Scientist: How does a small helical binder cover a surface where greasy side chains lie among glutamates, whose charges are costly to take out of water? That is the problem on this GFA family protein from Sphingomonas.

The target sequence is: MGETRQGGCRCGKVRFEVSGEPLLTMACHCTGCQHMTASAFSLSEGYPAEAFRLTAGETVIGGIHGPSRHYHCDHCKSWLYTEPESVEGFVNVRSTMFDEPRRERPYVEMYLNEALPWARTGAAHSYERLPANEEWPVLIGAYAERNRAWSKEEYNP

The starting minibinder, 85 residues long, is: QRRRRRRDRDRDEDEDEDDDSEKKFIRLIKKLLEEAAKYSDLNPLFEEFAIRFLKAYFRKNGGNEEPALELFKSILERYIEEKQQ

Co-folded model of the target and the binder:
Amino acid sequence: MGETRQGGCRCGKVRFEVSGEPLLTMACHCTGCQHMTASAFSLSEGYPAEAFRLTAGETVIGGIHGPSRHYHCDHCKSWLYTEPESVEGFVNVRSTMFDEPRRERPYVEMYLNEALPWARTGAAHSYERLPANEEWPVLIGAYAERNRAWSKEEYNP
Amino acid sequence: QRRRRRRDRDRDEDEDEDDDSEKKFIRLIKKLLEEAAKYSDLNPLFEEFAIRFLKAYFRKNGGNEEPALELFKSILERYIEEKQQ
Repeated sequence: MGETRQGGCRCGKVRFEVSGEPLLTMACHCTGCQHMTASAFSLSEGYPAEAFRLTAGETVIGGIHGPSRHYHCDHCKSWLYTEPESVEGFVNVRSTMFDEPRRERPYVEMYLNEALPWARTGAAHSYERLPANEEWPVLIGAYAERNRAWSKEEYNP
Repeated sequence: QRRRRRRDRDRDEDEDEDDDSEKKFIRLIKKLLEEAAKYSDLNPLFEEFAIRFLKAYFRKNGGNEEPALELFKSILERYIEEKQQ
């Protein structure tokens, strides 16, 4: 059984819950993400859609609408999660909308060709744009193996 | 102009052959992953998402098995290399 984590928008009207480990953790440096966050990059954690649910309130589509759907609180406008165009059954949850964000660096960072030069995260995998489409299963598997290795080391701290 | 008769049944008839060949292809991929697992410890999430990716690729490329199998080989080799680092 995976850990359950909770989060929500700035004003508290929308709450969500996620179960299990993320498939990937990511930073996107593209200028669209800079504009949407008013920051150097966006941070997200990818999950199977069935791992994510709203526990209070409702979201609206904000930002650039479809083919990827970005979901926001209608009151405080916090960006909470995205359903990407390219992957059915997958949600990107905004990392800093969790009550207790992960402390680790993102595993992947993308669109370094558009990054502010001082804002690199030191991710294990870095891309000038996007990973090639066929690389995504490899990245997901490698990230999962990294987590599995940590679990094996628990028995002898 | 639109054809006068669409069948009373929905799209299932238009996709029957593609659905069968896709199921056959996915069964083949699963068997190949089982065989590869004898020689390398494959993470279940890698297997699941490799299958999802190849399924989408197969559909998008007209159900052509050979290029999808070449892509599978590439994905698997890349994964094994990544695990060894």

Colleague: Every structure and effect here is computed, by comparing predicted interfaces, and none is measured. Each step sets one binder mutation against the incumbent, the best design so far.

Scientist: What does A50→G do in the binder's second helix?

Colleague: The predicted effect is negative. Alanine's methyl group rests on the target's P137, which glycine hardly reaches. Losing that contact and loosening the helix may both contribute. A50 stays.

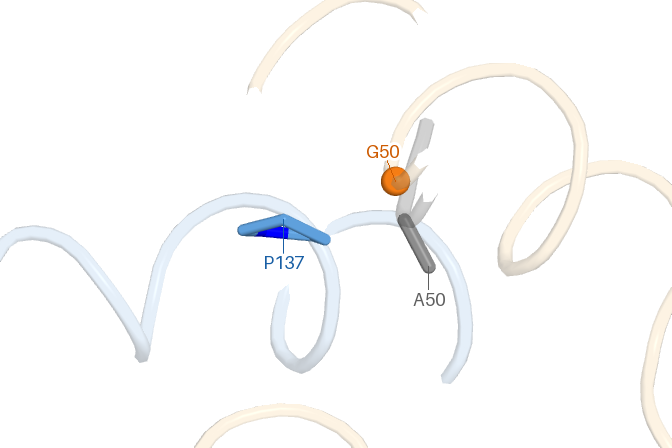
A50→G beside target P137, with the old side chain gray, the new one orange and target residues blue. Each close-up shows one of several predicted models, with close polar atoms joined by dashes; some don't hold up in repeat predictions, and the text doesn't count them.

Scientist: And its neighbour, F49→P?

Colleague: Strongly negative, and the variant has no reliably predicted placement on the target. The phenylalanine lies against target L23 and I140. Proline lacks the backbone NH that a helix uses for hydrogen bonding, so it probably distorts this one.

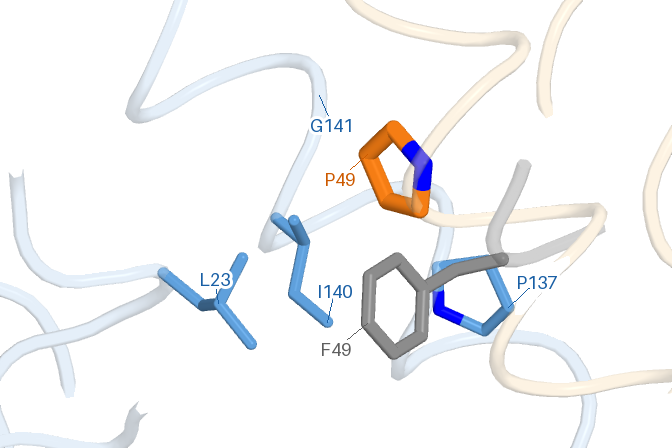
F49→P with target L23, P137, I140 and G141.

Scientist: In the third helix, what about Y79→W?

Colleague: Here the predicted effect is positive. Tryptophan keeps tyrosine's contacts with target V138 and G141 and extends to E145, while the binder's loop residue N43 gains a hydrogen bond to the G141 backbone. Glycine leaves an open patch on the target helix, which a broad ring plausibly covers well. This becomes the incumbent.

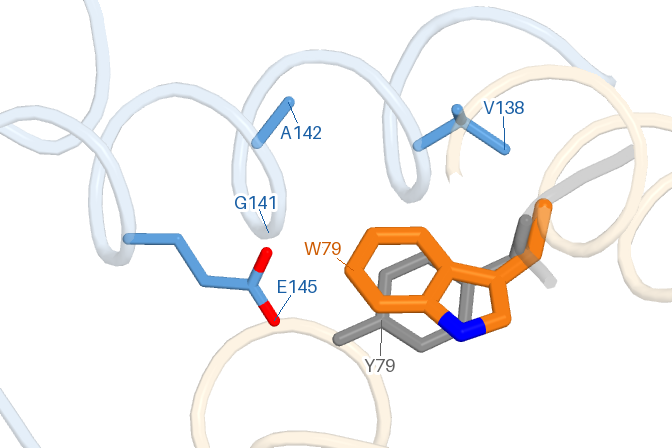
Y79→W with target V138, G141, A142 and E145.

Scientist: Back in the second helix, A56→G?

Colleague: It comes out neutral. Neither residue holds a consistent contact with the target in this comparison, so there seems little to lose. The alanine remains.

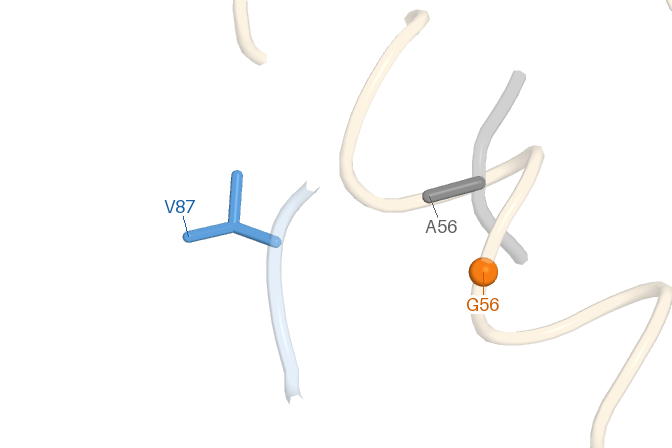
A56→G near target V87.

Scientist: How does R78→I fare in the third helix?

Colleague: The prediction shows a large negative effect. Arginine lies against target E135 and forms a salt bridge with it. Isoleucine is short and uncharged, and with it the complex cannot be modelled with confidence. That suggests the charge pair helps locate the binder, so R78 is kept.

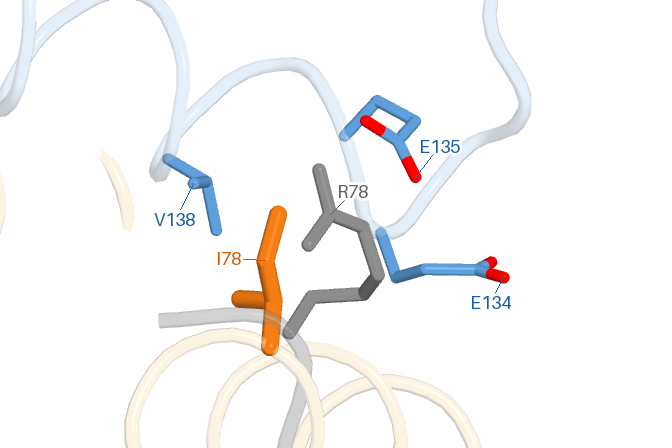
R78→I, with the variant laid onto the earlier design's pose, beside target E134, E135 and V138.

Scientist: What happens with F49→A?

Colleague: The effect is positive, and this is the new incumbent. Alanine gives up target L23, keeps I140 and picks up P137, while binder R52 comes to rest on target F90. Perhaps the ring is too bulky here, and a small, helix-friendly residue lets the helix settle closer. That would put proline's result down to its backbone more than its size.

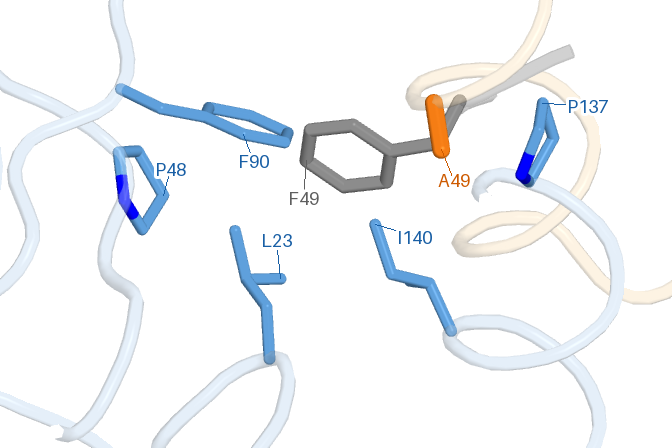
F49→A with target L23, P48, F90, P137 and I140.

Scientist: Take L71→V, in the third helix.

Colleague: That is sharply negative in the prediction. Leucine touches target N133 and E134, whereas valine only grazes E134. The second helix suffers too: binder A50 loses target P137, and binder F53 trades target V87 and F90 for N133. Leucine's reach and shape seem to help seat both helices, and it stays.

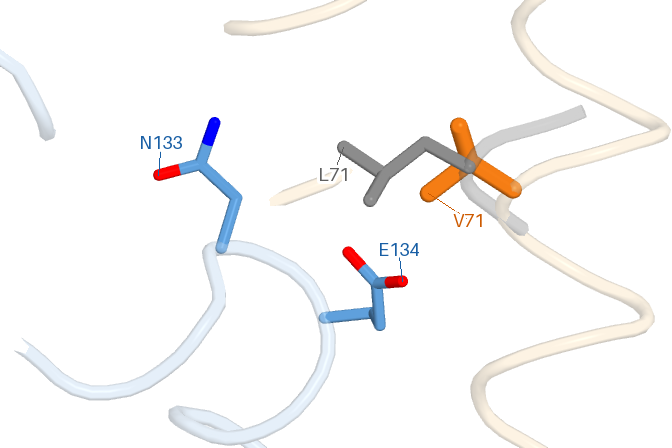
L71→V with target N133 and E134.

Scientist: And F53→M in the second helix?

Colleague: The predicted effect is negative. Phenylalanine spans the target's S86, V87, F90, W136 and P137. Methionine keeps the last two and adds N133, but lets go of the other three. A slim, flexible chain apparently cannot bridge target loop and helix as a ring does, so it is not adopted.

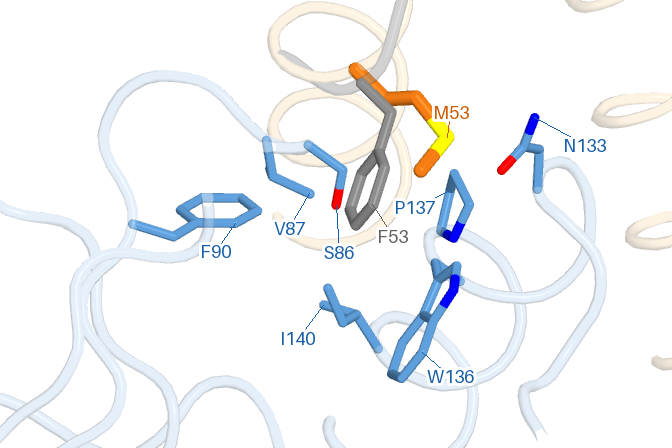
F53→M with target S86, V87, F90, N133, W136, P137 and I140.

Scientist: What does W79→I give?

Colleague: A negative effect, leaving tryptophan in place. Of its target partners V138, G141 and E145, isoleucine retains only V138, and binder N43 loses its hydrogen bond to the G141 backbone. Tryptophan, tyrosine and isoleucine fall in order of size, which suggests that coverage matters more here than greasiness alone.

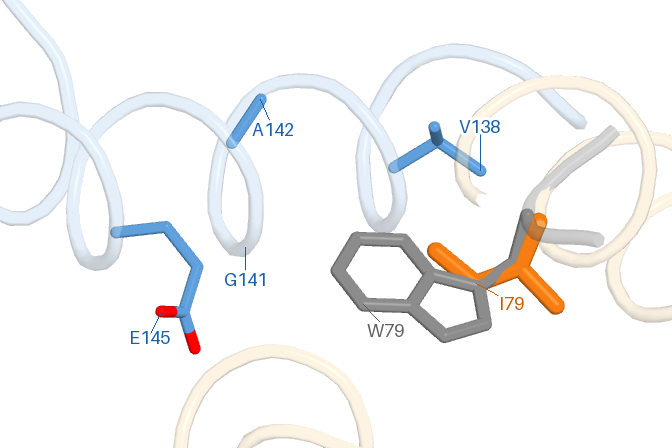
W79→I with target V138, G141, A142 and E145.

Scientist: How about L71→Q?

Colleague: The modelled effect is strongly negative, and the incumbent stands. Glutamine still touches target E134 but not N133. Elsewhere, binder R59 loses its salt bridge to target E88, and binder R78 no longer lies snugly against target E135. Since glutamine is long enough, this position seems to need leucine's nonpolar shape as well as its reach, despite the polar partners.

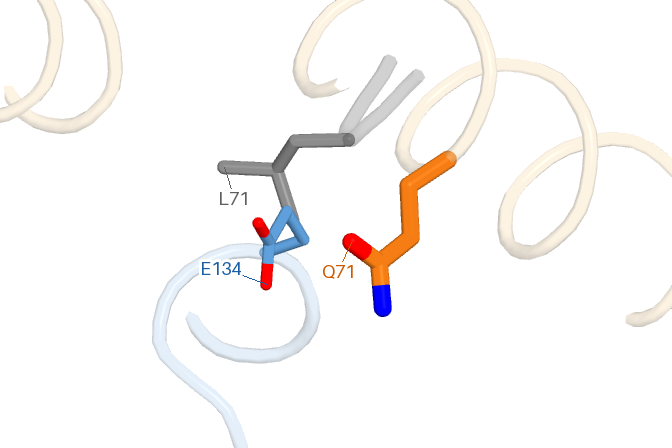
L71→Q, with the old binder laid onto the new pose, beside target E134.

Scientist: Then R78→W?

Colleague: A large negative effect is predicted. Tryptophan lies against target E134 and E135, but arginine's salt bridge to E135 is gone. Neither this ring nor isoleucine stands in for arginine, so the charge is probably what counts, and R78 remains.

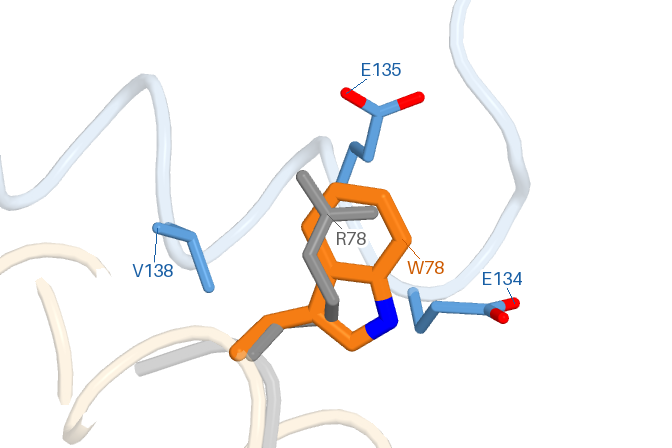
R78→W with target E134, E135 and V138.

Scientist: What comes of F53→P?

Colleague: It is heavily negative and is dropped. The ring's whole set of contacts shrinks to a faint touch on target P137. Binder R52 and R59 lose their salt bridges to target E50 and E88 respectively, and binder L71 leaves target N133. Proline likely does double damage, removing the ring and disturbing the helix that carries those arginines.

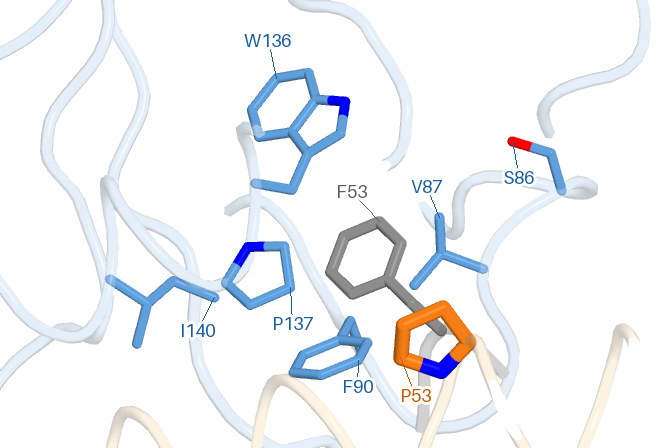
F53→P with target S86, V87, F90, W136, P137 and I140.

Scientist: Near the end of the third helix, E82→Y?

Colleague: The predicted effect is positive. Glutamate touches target V138 and A142. Tyrosine keeps both, and also lies against E145 and hydrogen bonds to it. A ring presumably suits those nonpolar partners better, and the mutation removes a negative charge from an acidic neighbourhood. This variant takes over as the incumbent.

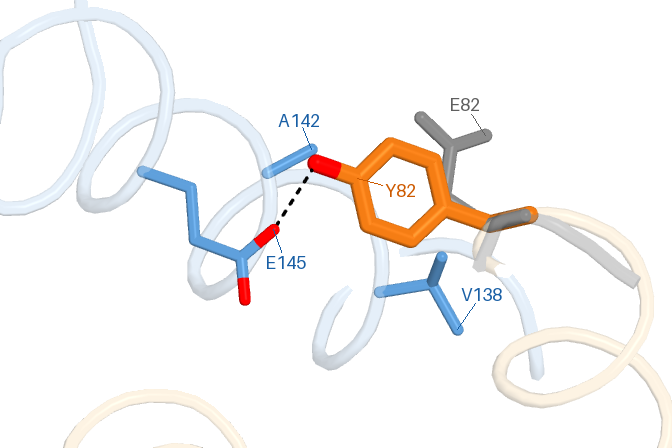
E82→Y with target V138, A142 and E145.

Scientist: In the second helix, what of R52→K?

Colleague: Essentially neutral. Lysine keeps the contact with target F90 and the hydrogen bond to the G89 backbone, but loses the salt bridge to target E50 and a backbone hydrogen bond with E88. Binder F53 and K55 lose packing on target S86 and E88 respectively, while binder L45 gains target L23. The contacts don't explain why the losses cost so little. R52 stays.

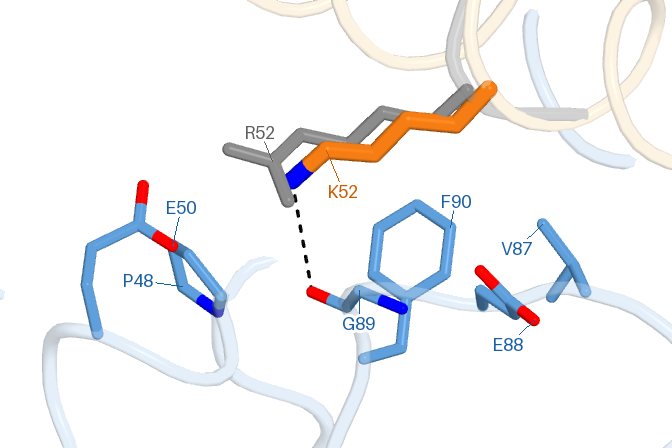
R52→K with target P48, E50, V87, E88, G89 and F90.

Scientist: And F53→Y?

Colleague: No real change is predicted. Tyrosine meets the same target residues, S86, V87, F90, W136 and P137. Set beside methionine and proline, this points to the aromatic ring as the useful feature, with the hydroxyl merely tolerated. The incumbent keeps phenylalanine.

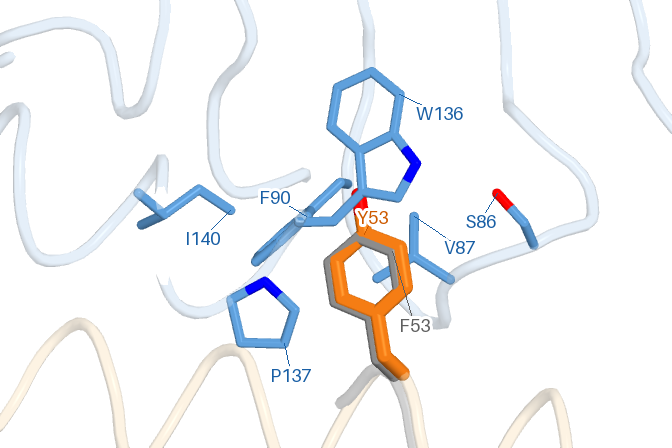
F53→Y with target S86, V87, F90, W136, P137 and I140.

Scientist: What does A56→T do?

Colleague: Its effect is neutral, so it isn't carried forward. In this incumbent, alanine touches target V87. Threonine adds S86 and a hydrogen bond to the E88 backbone, but binder R52 and K55 each lose an interaction with target E88, and binder F53 loses target S86. Gains and losses may simply cancel.

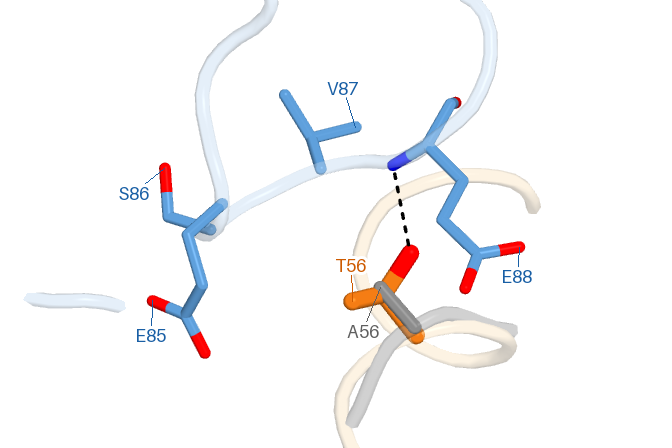
A56→T with target E85, S86, V87 and E88.

Scientist: Over in the first helix, Y39→Q?

Colleague: The prediction is about level. Neither side chain makes a lasting contact with the target. Binder E48 comes near the like-charged target E50, and binder F53 loses target F90, with no evident net cost. Y39 is retained.

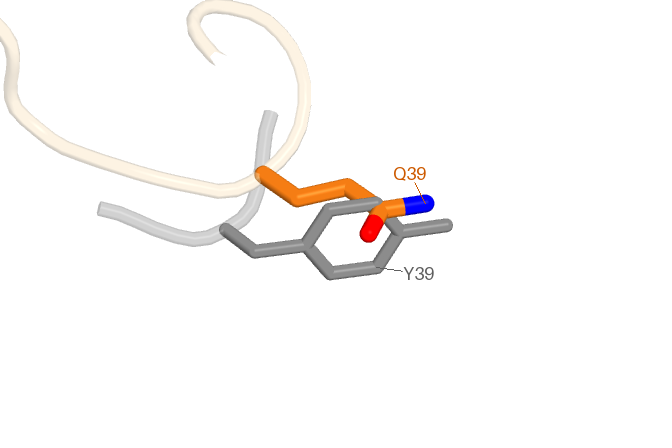
Y39→Q, with no target residue close enough to be drawn.

Scientist: And D10→E, in the same helix?

Colleague: Neutral as well, and not adopted. The charge is unchanged and neither residue engages the target, so an extra methylene would be expected to matter little.

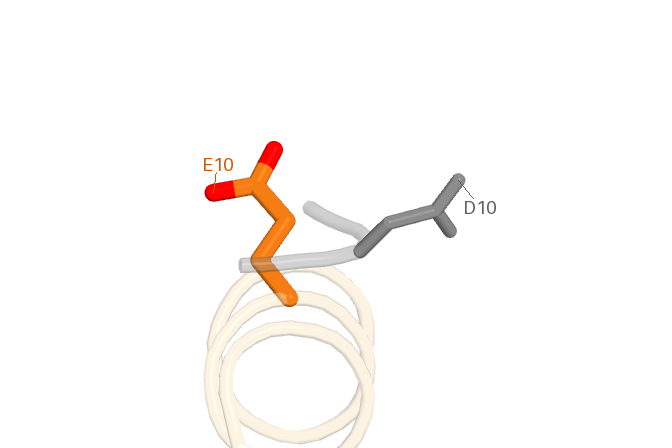
D10→E, with the old binder laid onto the new pose and no target residue close enough to be drawn.

Scientist: Which design comes out best overall?

Colleague: The one carrying Y79→W + F49→A + E82→Y. Its interface is predicted with confidence and is far better than that of the starting design, though whether it really binds is unknown.

Its sequence is: QRRRRRRDRDRDEDEDEDDDSEKKFIRLIKKLLEEAAKYSDLNPLFEEAAIRFLKAYFRKNGGNEEPALELFKSILERWIEYKQQ

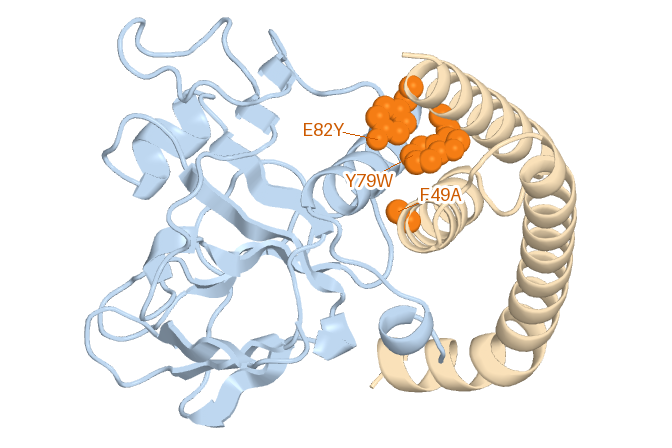
The whole final complex, with the target pale blue, the binder pale orange and the side chains that differ from the start as orange spheres.

Scientist: So what does this target want from a binder?

Colleague: The predictions favor two helices laid over the target's helical stretch from N133 to E145, one of them also reaching the loop around V87. On the binder's second helix, they favor alanines at 49 and 50, close against target P137, and phenylalanine or tyrosine at 53 to bridge target helix and loop. On the third, they favor leucine at 71 against target N133 and E134, arginine at 78 for E135, tryptophan at 79 over V138 and G141, and tyrosine at 82 reaching E145.

Binder R52, K55, R59 and K83 also pair with target glutamates, though only 52 is varied, and it accepts lysine. Positions 10, 39 and 56 tolerate the mutations tried. The predictions count against proline within the second helix, glycine at 50, a bulky ring at 49, a shorter or polar residue at 71, an uncharged one at 78, and giving up the rings at 53 and 79.